# Changing a minibinder against a bacterial MarR family EPS-associated transcriptional regulator

Target sequence: MNERRIPDEVRYGLLKYLEQHPDASQRDLARELGVSVGKINYCVRALTAKGLVKADAFKNSRNKSAYMYVLTPKGIEAKIQLTYEFLRWKITEHDILLDQIEALRREIKSFDGEENSATEQPA

Starting binder: MRTERGKEFVEELRKGLAEERRFALERVDDEGSPRVDAAFARPFEFLSEYRERLEREERAEEERED

Predicted starting complex, target first:
């Protein structure tokens, strides 16, 4: 991976993980997504600036400056758009694989050298 | 067999998408719910279109019987 930019995959992973774990720290996000904390910080700030995420400061007796990163409805919509893009890509990959398997099946059948109706094919 | 595997794959994707939809709608109020729900229309429609394609291929395979 030679990306200097934040790829769509990282953006998707961030939105998805925050949807499920709004109390995740930036270190948690970095560990989960396999990127630096600096990149996480940059991405979270970019998403916040676009109105996709809100950083809610909250406190409890154990933690003076904990953050909760909450997806806005716009943020959830953005995640769904990325889901759709990845879904299209996955279907395309799956179609290609199936075509390759079918081509191999035809090669195996031609090795038999017997074109016949004796194969189970009454349909 | 090819189309059967494709239909299984689509069903897995659809189940996952339905789960994501339920989860997302639980996280928004009535004000945000229409936007989130509307956003799911496109991916679900895409999966339905792909399943219909696989069903057409399955019928074509049955007609080709060897």
């Amino acid at each position: 991976m030679n990306e200097r930019r934040i790829p769509d995959e990282v953006r998707y992973g961030l939105l998805k993980y925050l949807e499920q774990h709004p109390d995740a720290s930036q270190r948690d996000l970095a560990r989960e997504l396999g990127v630096s904390v600096g990149k996480i910080n940059y991405c979270v700030r970019a998403l916040t600036a676009k109105g996709l995420v809100k950083a809610d400061a909250f406190k409890n007796s154990r933690n003076k400056s904990a953050y909760m990163y909450v997806l806005t409805p716009k943020g959830i919509e953005a995640k769904i758009q990325l889901t759709y893009e990845f879904l299209r890509w996955k279907i395309t990959e799956h179609d290609i694989l199936l075509d390759q398997i079918e081509a191999l099946r035809r090669e195996i059948k031609s090795f038999d050298g017997e074109e016949n109706s004796a194969t189970e094919q009454p349909a | 067999m090819r189309t059967e595997r494709g239909k299984e794959f689509v069903e897995e994707l659809r189940k996952g998408l339905a789960e994501e939809r339920r989860f997302a709608l639980e996280r928004v109020d009535d004000e945000g719910s229409p936007r989130v729900d509307a956003a799911f229309a496109r991916p679900f429609e895409f999966l339905s279109e792909y399943r219909e394609r696989l069903e057409r291929e399955e019928r074509a395979e049955e007609e080709r019987e060897d």

Every structure here is computed, and each effect on binding comes from a calculated interface score rather than an experiment.

## A24→S + A39→L + Y50→R

Q: What happens when two binder alanines grow and a tyrosine becomes arginine?

A: The design comes out far behind the starting binder in the prediction, leaving that binder as the current lead. Originally, binder A24 grazes target E19 and I76, A39 rests on target E77 and I80, and Y50 touches target I91 while hydrogen-bonding to D95. Losing the ring may matter, but the variant has no reliable placement to inspect.

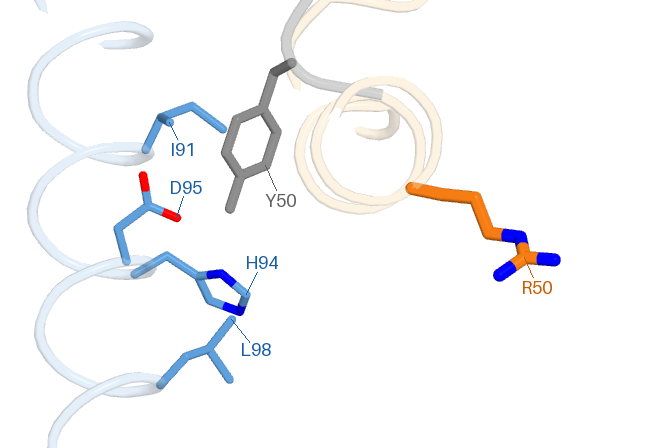
Y50→R is overlaid near target I91, H94, D95 and L98, with the old side chain gray, the new orange and target residues blue. These views use one predicted model apiece and draw its polar contacts as dashes; the text counts only contacts that most of the models share.

## F9→Y + F40→A + F46→Y

Q: Can three binder phenylalanines give way to tyrosines and alanine?

A: By the score, this design is far inferior. In the current lead, F9 meets target I91 and H94, F40 meets target I80, and F46 meets target Y84, R88 and I91. Burying hydroxyls or removing a ring could spoil this packing, though the variant's position is uncertain.

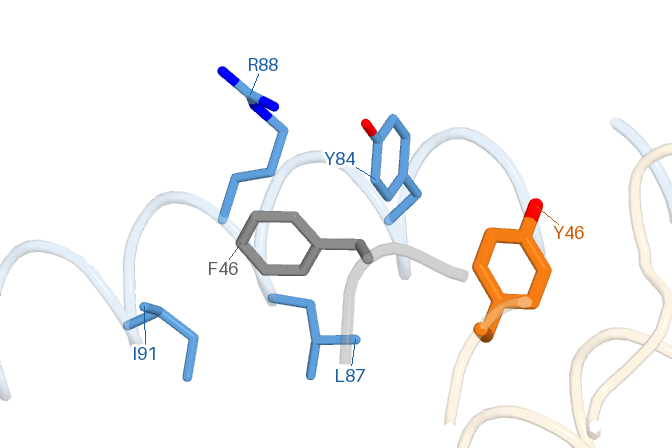
F46→Y is overlaid beside target Y84, L87, R88 and I91.

## L13→N + L17→H + E20→D

Q: What if two leucines in the binder's first helix turn polar and a glutamate shortens?

A: The prediction puts this far behind. Binder L13 normally lies against target L87 and I91, L17 brushes target T83, and E20 forms salt bridges with target K16 and K79. No dependable complex emerges; lost hydrophobic cover and shorter reach are both plausible causes.

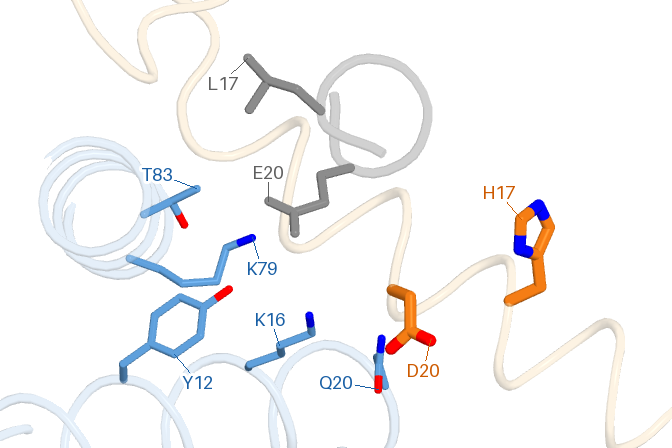
E20→D and L17→H are overlaid near target Y12, K16, Q20, K79 and T83.

## F46→M + L47→A + E65→L

Q: How does the binder's second helix take methionine, alanine and leucine?

A: The design scores as far inferior, without a trustworthy placement. It gives up binder F46's ring against target Y84, R88 and I91, and trims L47, which skims target L87. Binder E65 has no steady target partner. Thinner hydrophobic packing may be responsible.

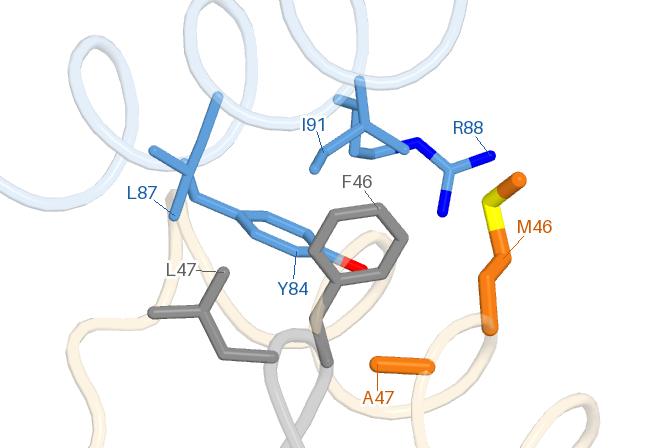
F46→M and L47→A are overlaid by target Y84, L87, R88 and I91.

## F9→L + F40→L + Y50→H

Q: What follows from making three binder aromatics smaller?

A: The design comes out about level, so the current lead stays. Binder L9 still meets target I91 and H94, and L40 still meets target I80, suggesting that neither contact requires a ring. Binder H50 keeps target I91 but loses the hydrogen bond to D95. Gains and losses could be cancelling.

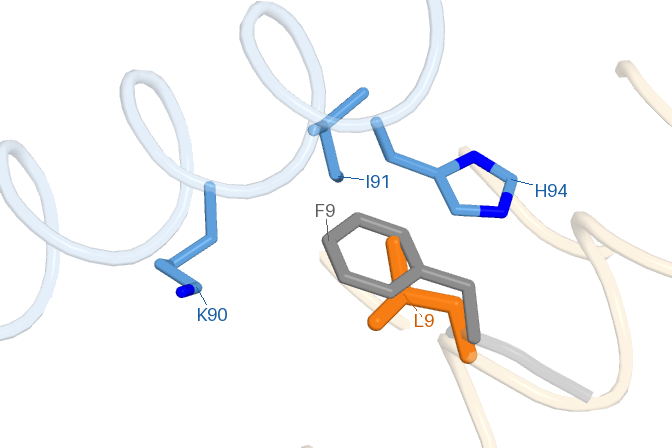
F9→L is overlaid beside target K90, I91 and H94.

## L13→F + E20→A + R53→W

Q: How does the binder fare with two more aromatics and one less acid?

A: It falls far behind in the prediction. Alanine cannot make binder E20's salt bridges to target K16 and K79, and phenylalanine may crowd L13's place against target L87 and I91. The replaced binder R53 only grazes target D95. Without a reliable complex, these explanations remain tentative.

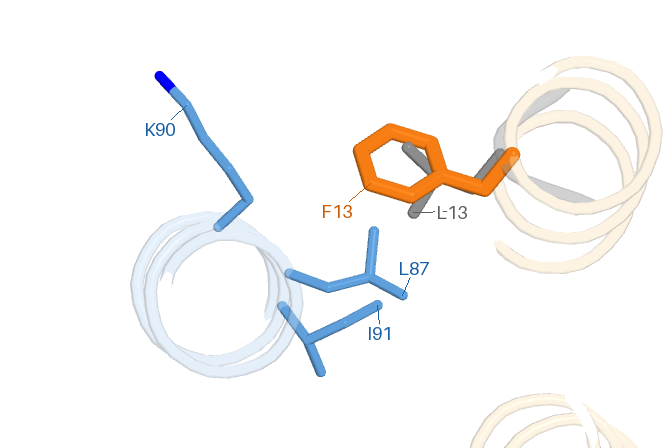
L13→F is overlaid near target L87, K90 and I91.

## V28→I + F40→I + D66→S

Q: What do two isoleucines and a terminal serine do?

A: Together they are inferior by the score. Binder I28 keeps target P73 and adds I76, I40 retains target I80, and position 66 stays unengaged. Elsewhere, binder E20 gains a hydrogen bond to target T83, while binder R2 and V36 lose target L98 and I76, respectively. These mixed shifts offer no clear explanation.

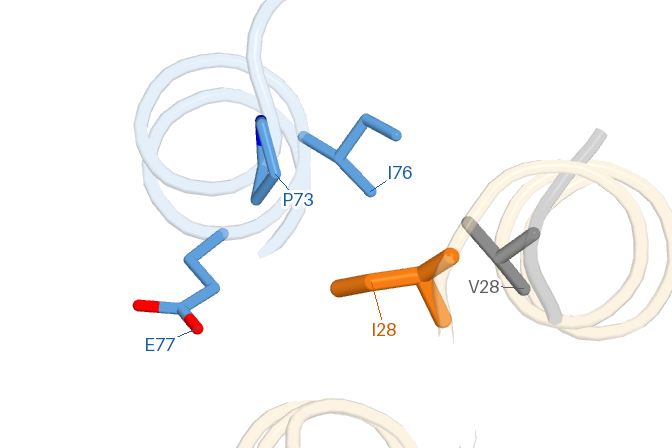
V28→I is shown with target P73, I76 and E77.

## F9→Y + G32→L + R42→Y

Q: Suppose the binder gains two tyrosines and trades glycine for leucine?

A: This comes out far behind in the prediction, with no settled placement. In the current lead, G32 skims target P73 and R42 leans on target Y84. Binder F9→Y, beside target I91 and H94, now features in two large setbacks, so its hydroxyl is suspect, though never tested alone.

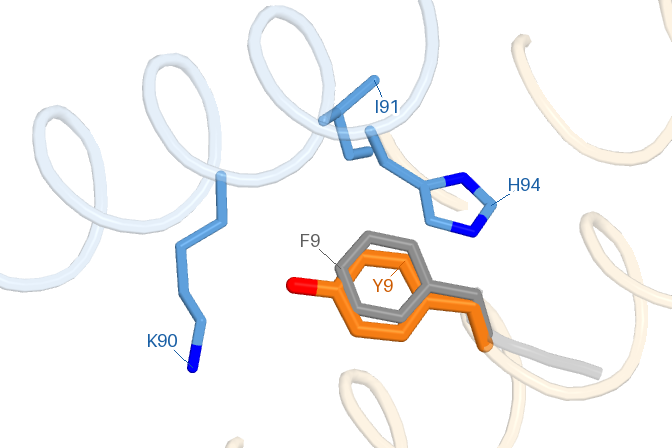
F9→Y is shown with target K90, I91 and H94.

## F23→E + R42→K + R51→E

Q: What does a more negative binder achieve?

A: It is inferior to the current lead by the score. Binder F23 rests on target E19 and Q20, whereas E23 loses that packing and sets a negative charge beside target E19, probably causing repulsion. Binder K42 retains target Y84, and position 51 makes no lasting contact.

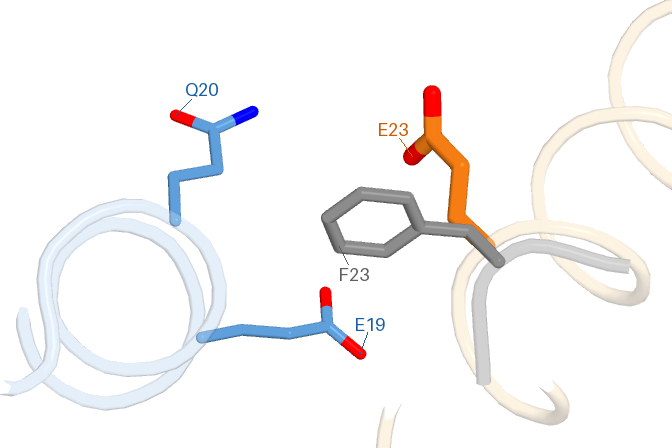
F23→E is shown with target E19 and Q20.

## M1→E + E65→L + D66→H

Q: Do changes at the binder's ends matter?

A: In the prediction, this design comes out behind. None of these positions steadily touches the target before or after, so the contacts do not explain the result.

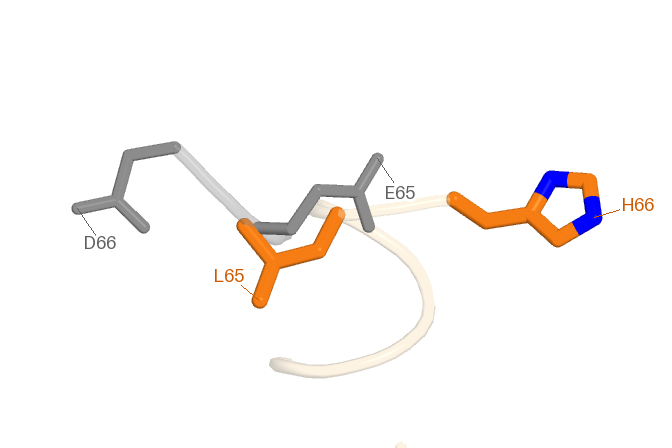
D66→H and E65→L are overlaid, with no target residue near enough to draw.

## R27→F + R42→M + E62→Q

Q: What if three charged binder residues become neutral?

A: The result is far inferior by the score and cannot be placed reliably. Binder R27 donates a hydrogen bond to the backbone of target E19, which a phenylalanine side chain cannot do. That loss may contribute, but binder R42, against target Y84, changes too. Binder E62 has no steady partner.

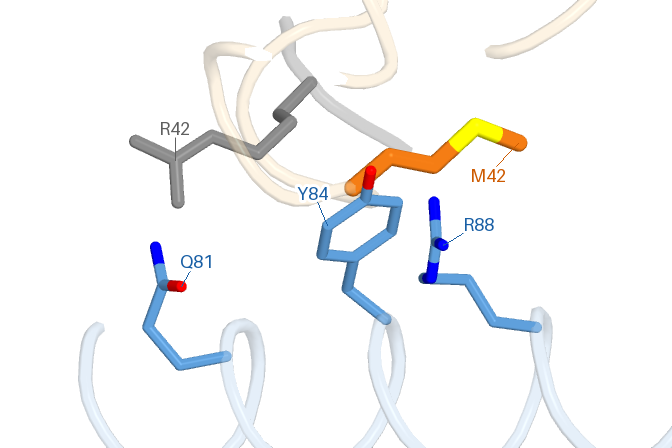
R42→M is overlaid near target Q81, Y84 and R88.

## F23→I + A39→L + D66→A

Q: How do branched side chains at binder positions 23 and 39 fare alongside a terminal alanine?

A: The combination lands behind in the prediction. Binder I23 keeps target E19 and Q20, L39 keeps target E77 and I80, and position 66 remains unengaged. Binder E20 adds packing with target K16, while binder R2 and V36 lose target L98 and I76, respectively. No single culprit is evident.

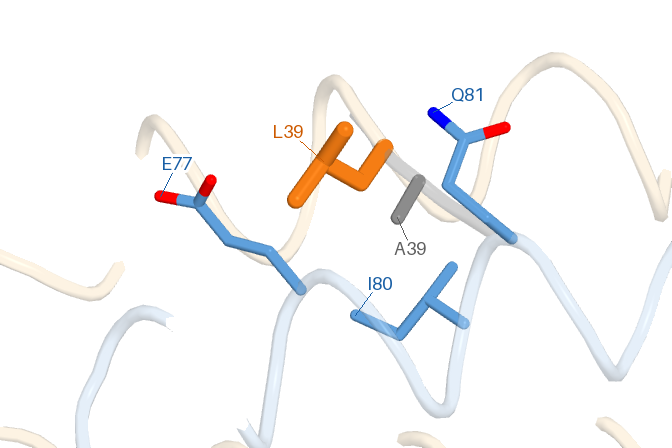
A39→L is shown with target E77, I80 and Q81.

## R27→Q + R35→Q + E62→D

Q: Can glutamines replace two binder arginines while a glutamate shortens?

A: By the score, the design is inferior. Binder Q27 loses the hydrogen bond to target E19's backbone, and Q35 makes a hydrogen bond to target E77 in place of a salt bridge. Binder position 62 stays unengaged. Arginine's reach and charge seem to suit these acidic sites.

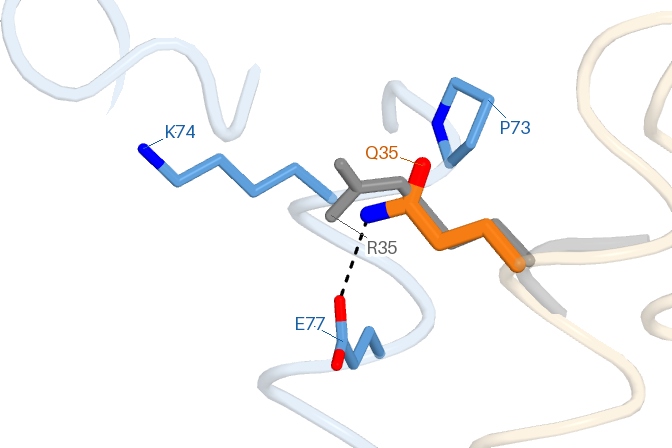
R35→Q is shown with target P73, K74 and E77.

## G32→S + R35→Q + P43→A

Q: What happens when the binder's second helix exchanges a glycine, an arginine and a proline?

A: The prediction leaves it far behind. In the current lead, G32 brushes target P73, R35 pairs with target E77, and P43 sits against target Y84. Losing the salt bridge may contribute, but the variant's placement is too uncertain to tell.

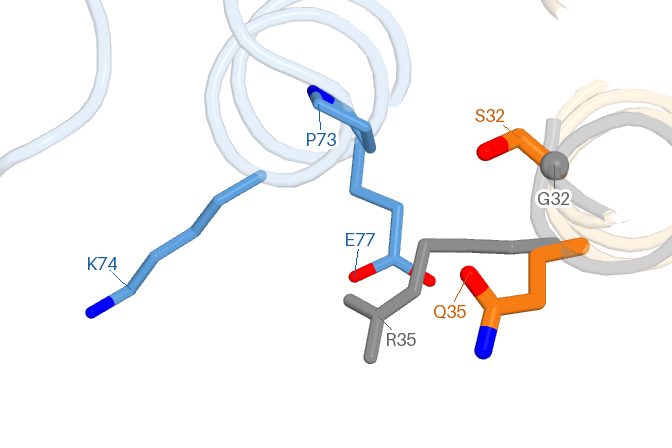
R35→Q and G32→S are shown with target P73, K74 and E77.

## A39→L + F46→L + E58→L

Q: What comes of adding three leucines to the binder's second helix?

A: This design comes out ahead in the prediction and becomes the current lead, carrying all three changes forward. Binder L46 keeps target Y84, R88 and I91 and adds L87, perhaps because a branched chain fits there more closely than a flat ring. Binder L39 retains target E77 and I80; L58 has no steady partner.

Elsewhere, binder E20 and Y50 gain hydrogen bonds to target T83 and H94, respectively, while losses include binder R2's salt bridge to target D99. A39→L also appears in designs that fall behind, and no change earns the credit alone.

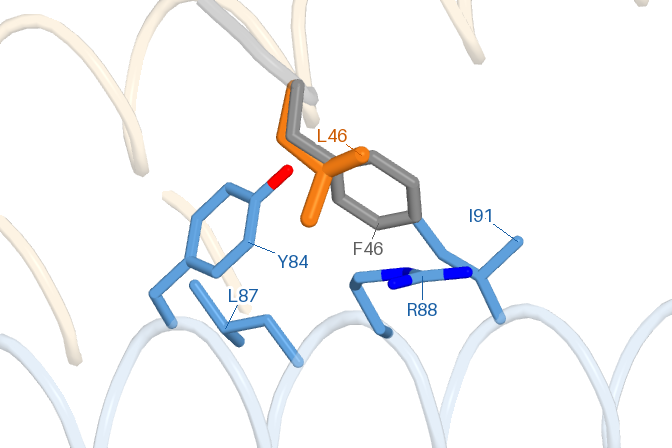
F46→L is shown with target Y84, L87, R88 and I91.

## F23→I + F40→Y + R42→K

Q: How does the current lead respond to isoleucine, tyrosine and lysine?

A: The design is superior by the score, and all three changes stay. Binder Y40 preserves packing against target I80 and adds a hydrogen bond to K79. Binder I23 still meets target E19 and Q20, and K42 still meets target Y84. The new hydroxyl is a plausible contributor, since its two companions also occur in inferior designs, but its effect is not isolated.

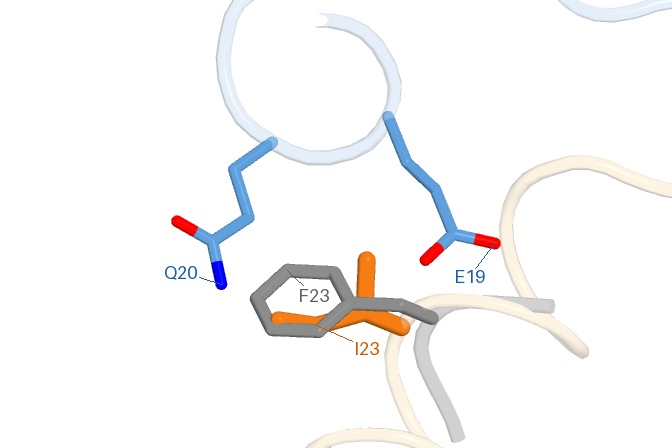
F23→I is shown with target E19 and Q20.

## F23→I + A39→L + F40→Y + R42→K + F46→L + E58→L

The best design overall combines these changes. It comes out far ahead of the start in the prediction, with a confidently modelled interface.

Final binder: MRTERGKEFVEELRKGLAEERRIALERVDDEGSPRVDALYAKPFELLSEYRERLERELRAEEERED

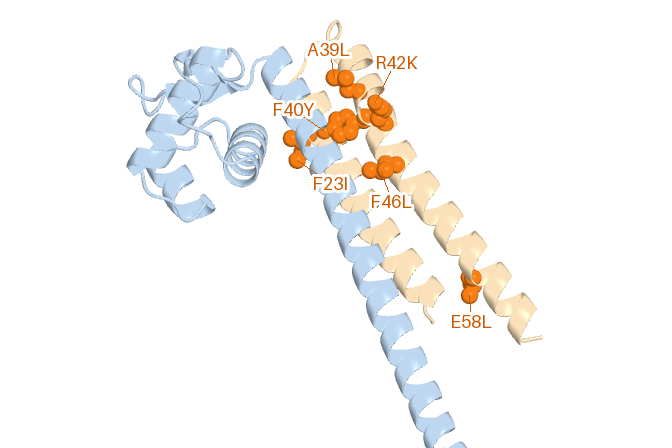
The whole complex shows the target in pale blue, the binder in pale orange and side chains differing from the start as orange spheres.

The predictions favor hydrophobic cover along the target helix bearing I80, Y84, L87 and I91. Binder F9, L13, L17, L39, Y40, P43 and L46 supply it, with K42 also resting on target Y84. Tyrosine appears useful where its hydroxyl has a partner: binder Y40 with target K79, and binder Y50 with target H94 and D95.

Around that core, they favor long, complementary polar side chains: binder E20 for target K79 and T83, binder R27 for target E19's backbone, and binder R35 and R53 for target E77 and D95, respectively. Binder position 23 appears to suit a nonpolar residue.

Because the changes come in groups, the cautions are inferences. On the binder, the predictions favor avoiding an acid at 23, tyrosine at 9, polar residues at 13 and 17, alanine at 40, a shorter side chain at 20, and loss of the arginines at 27 and 35.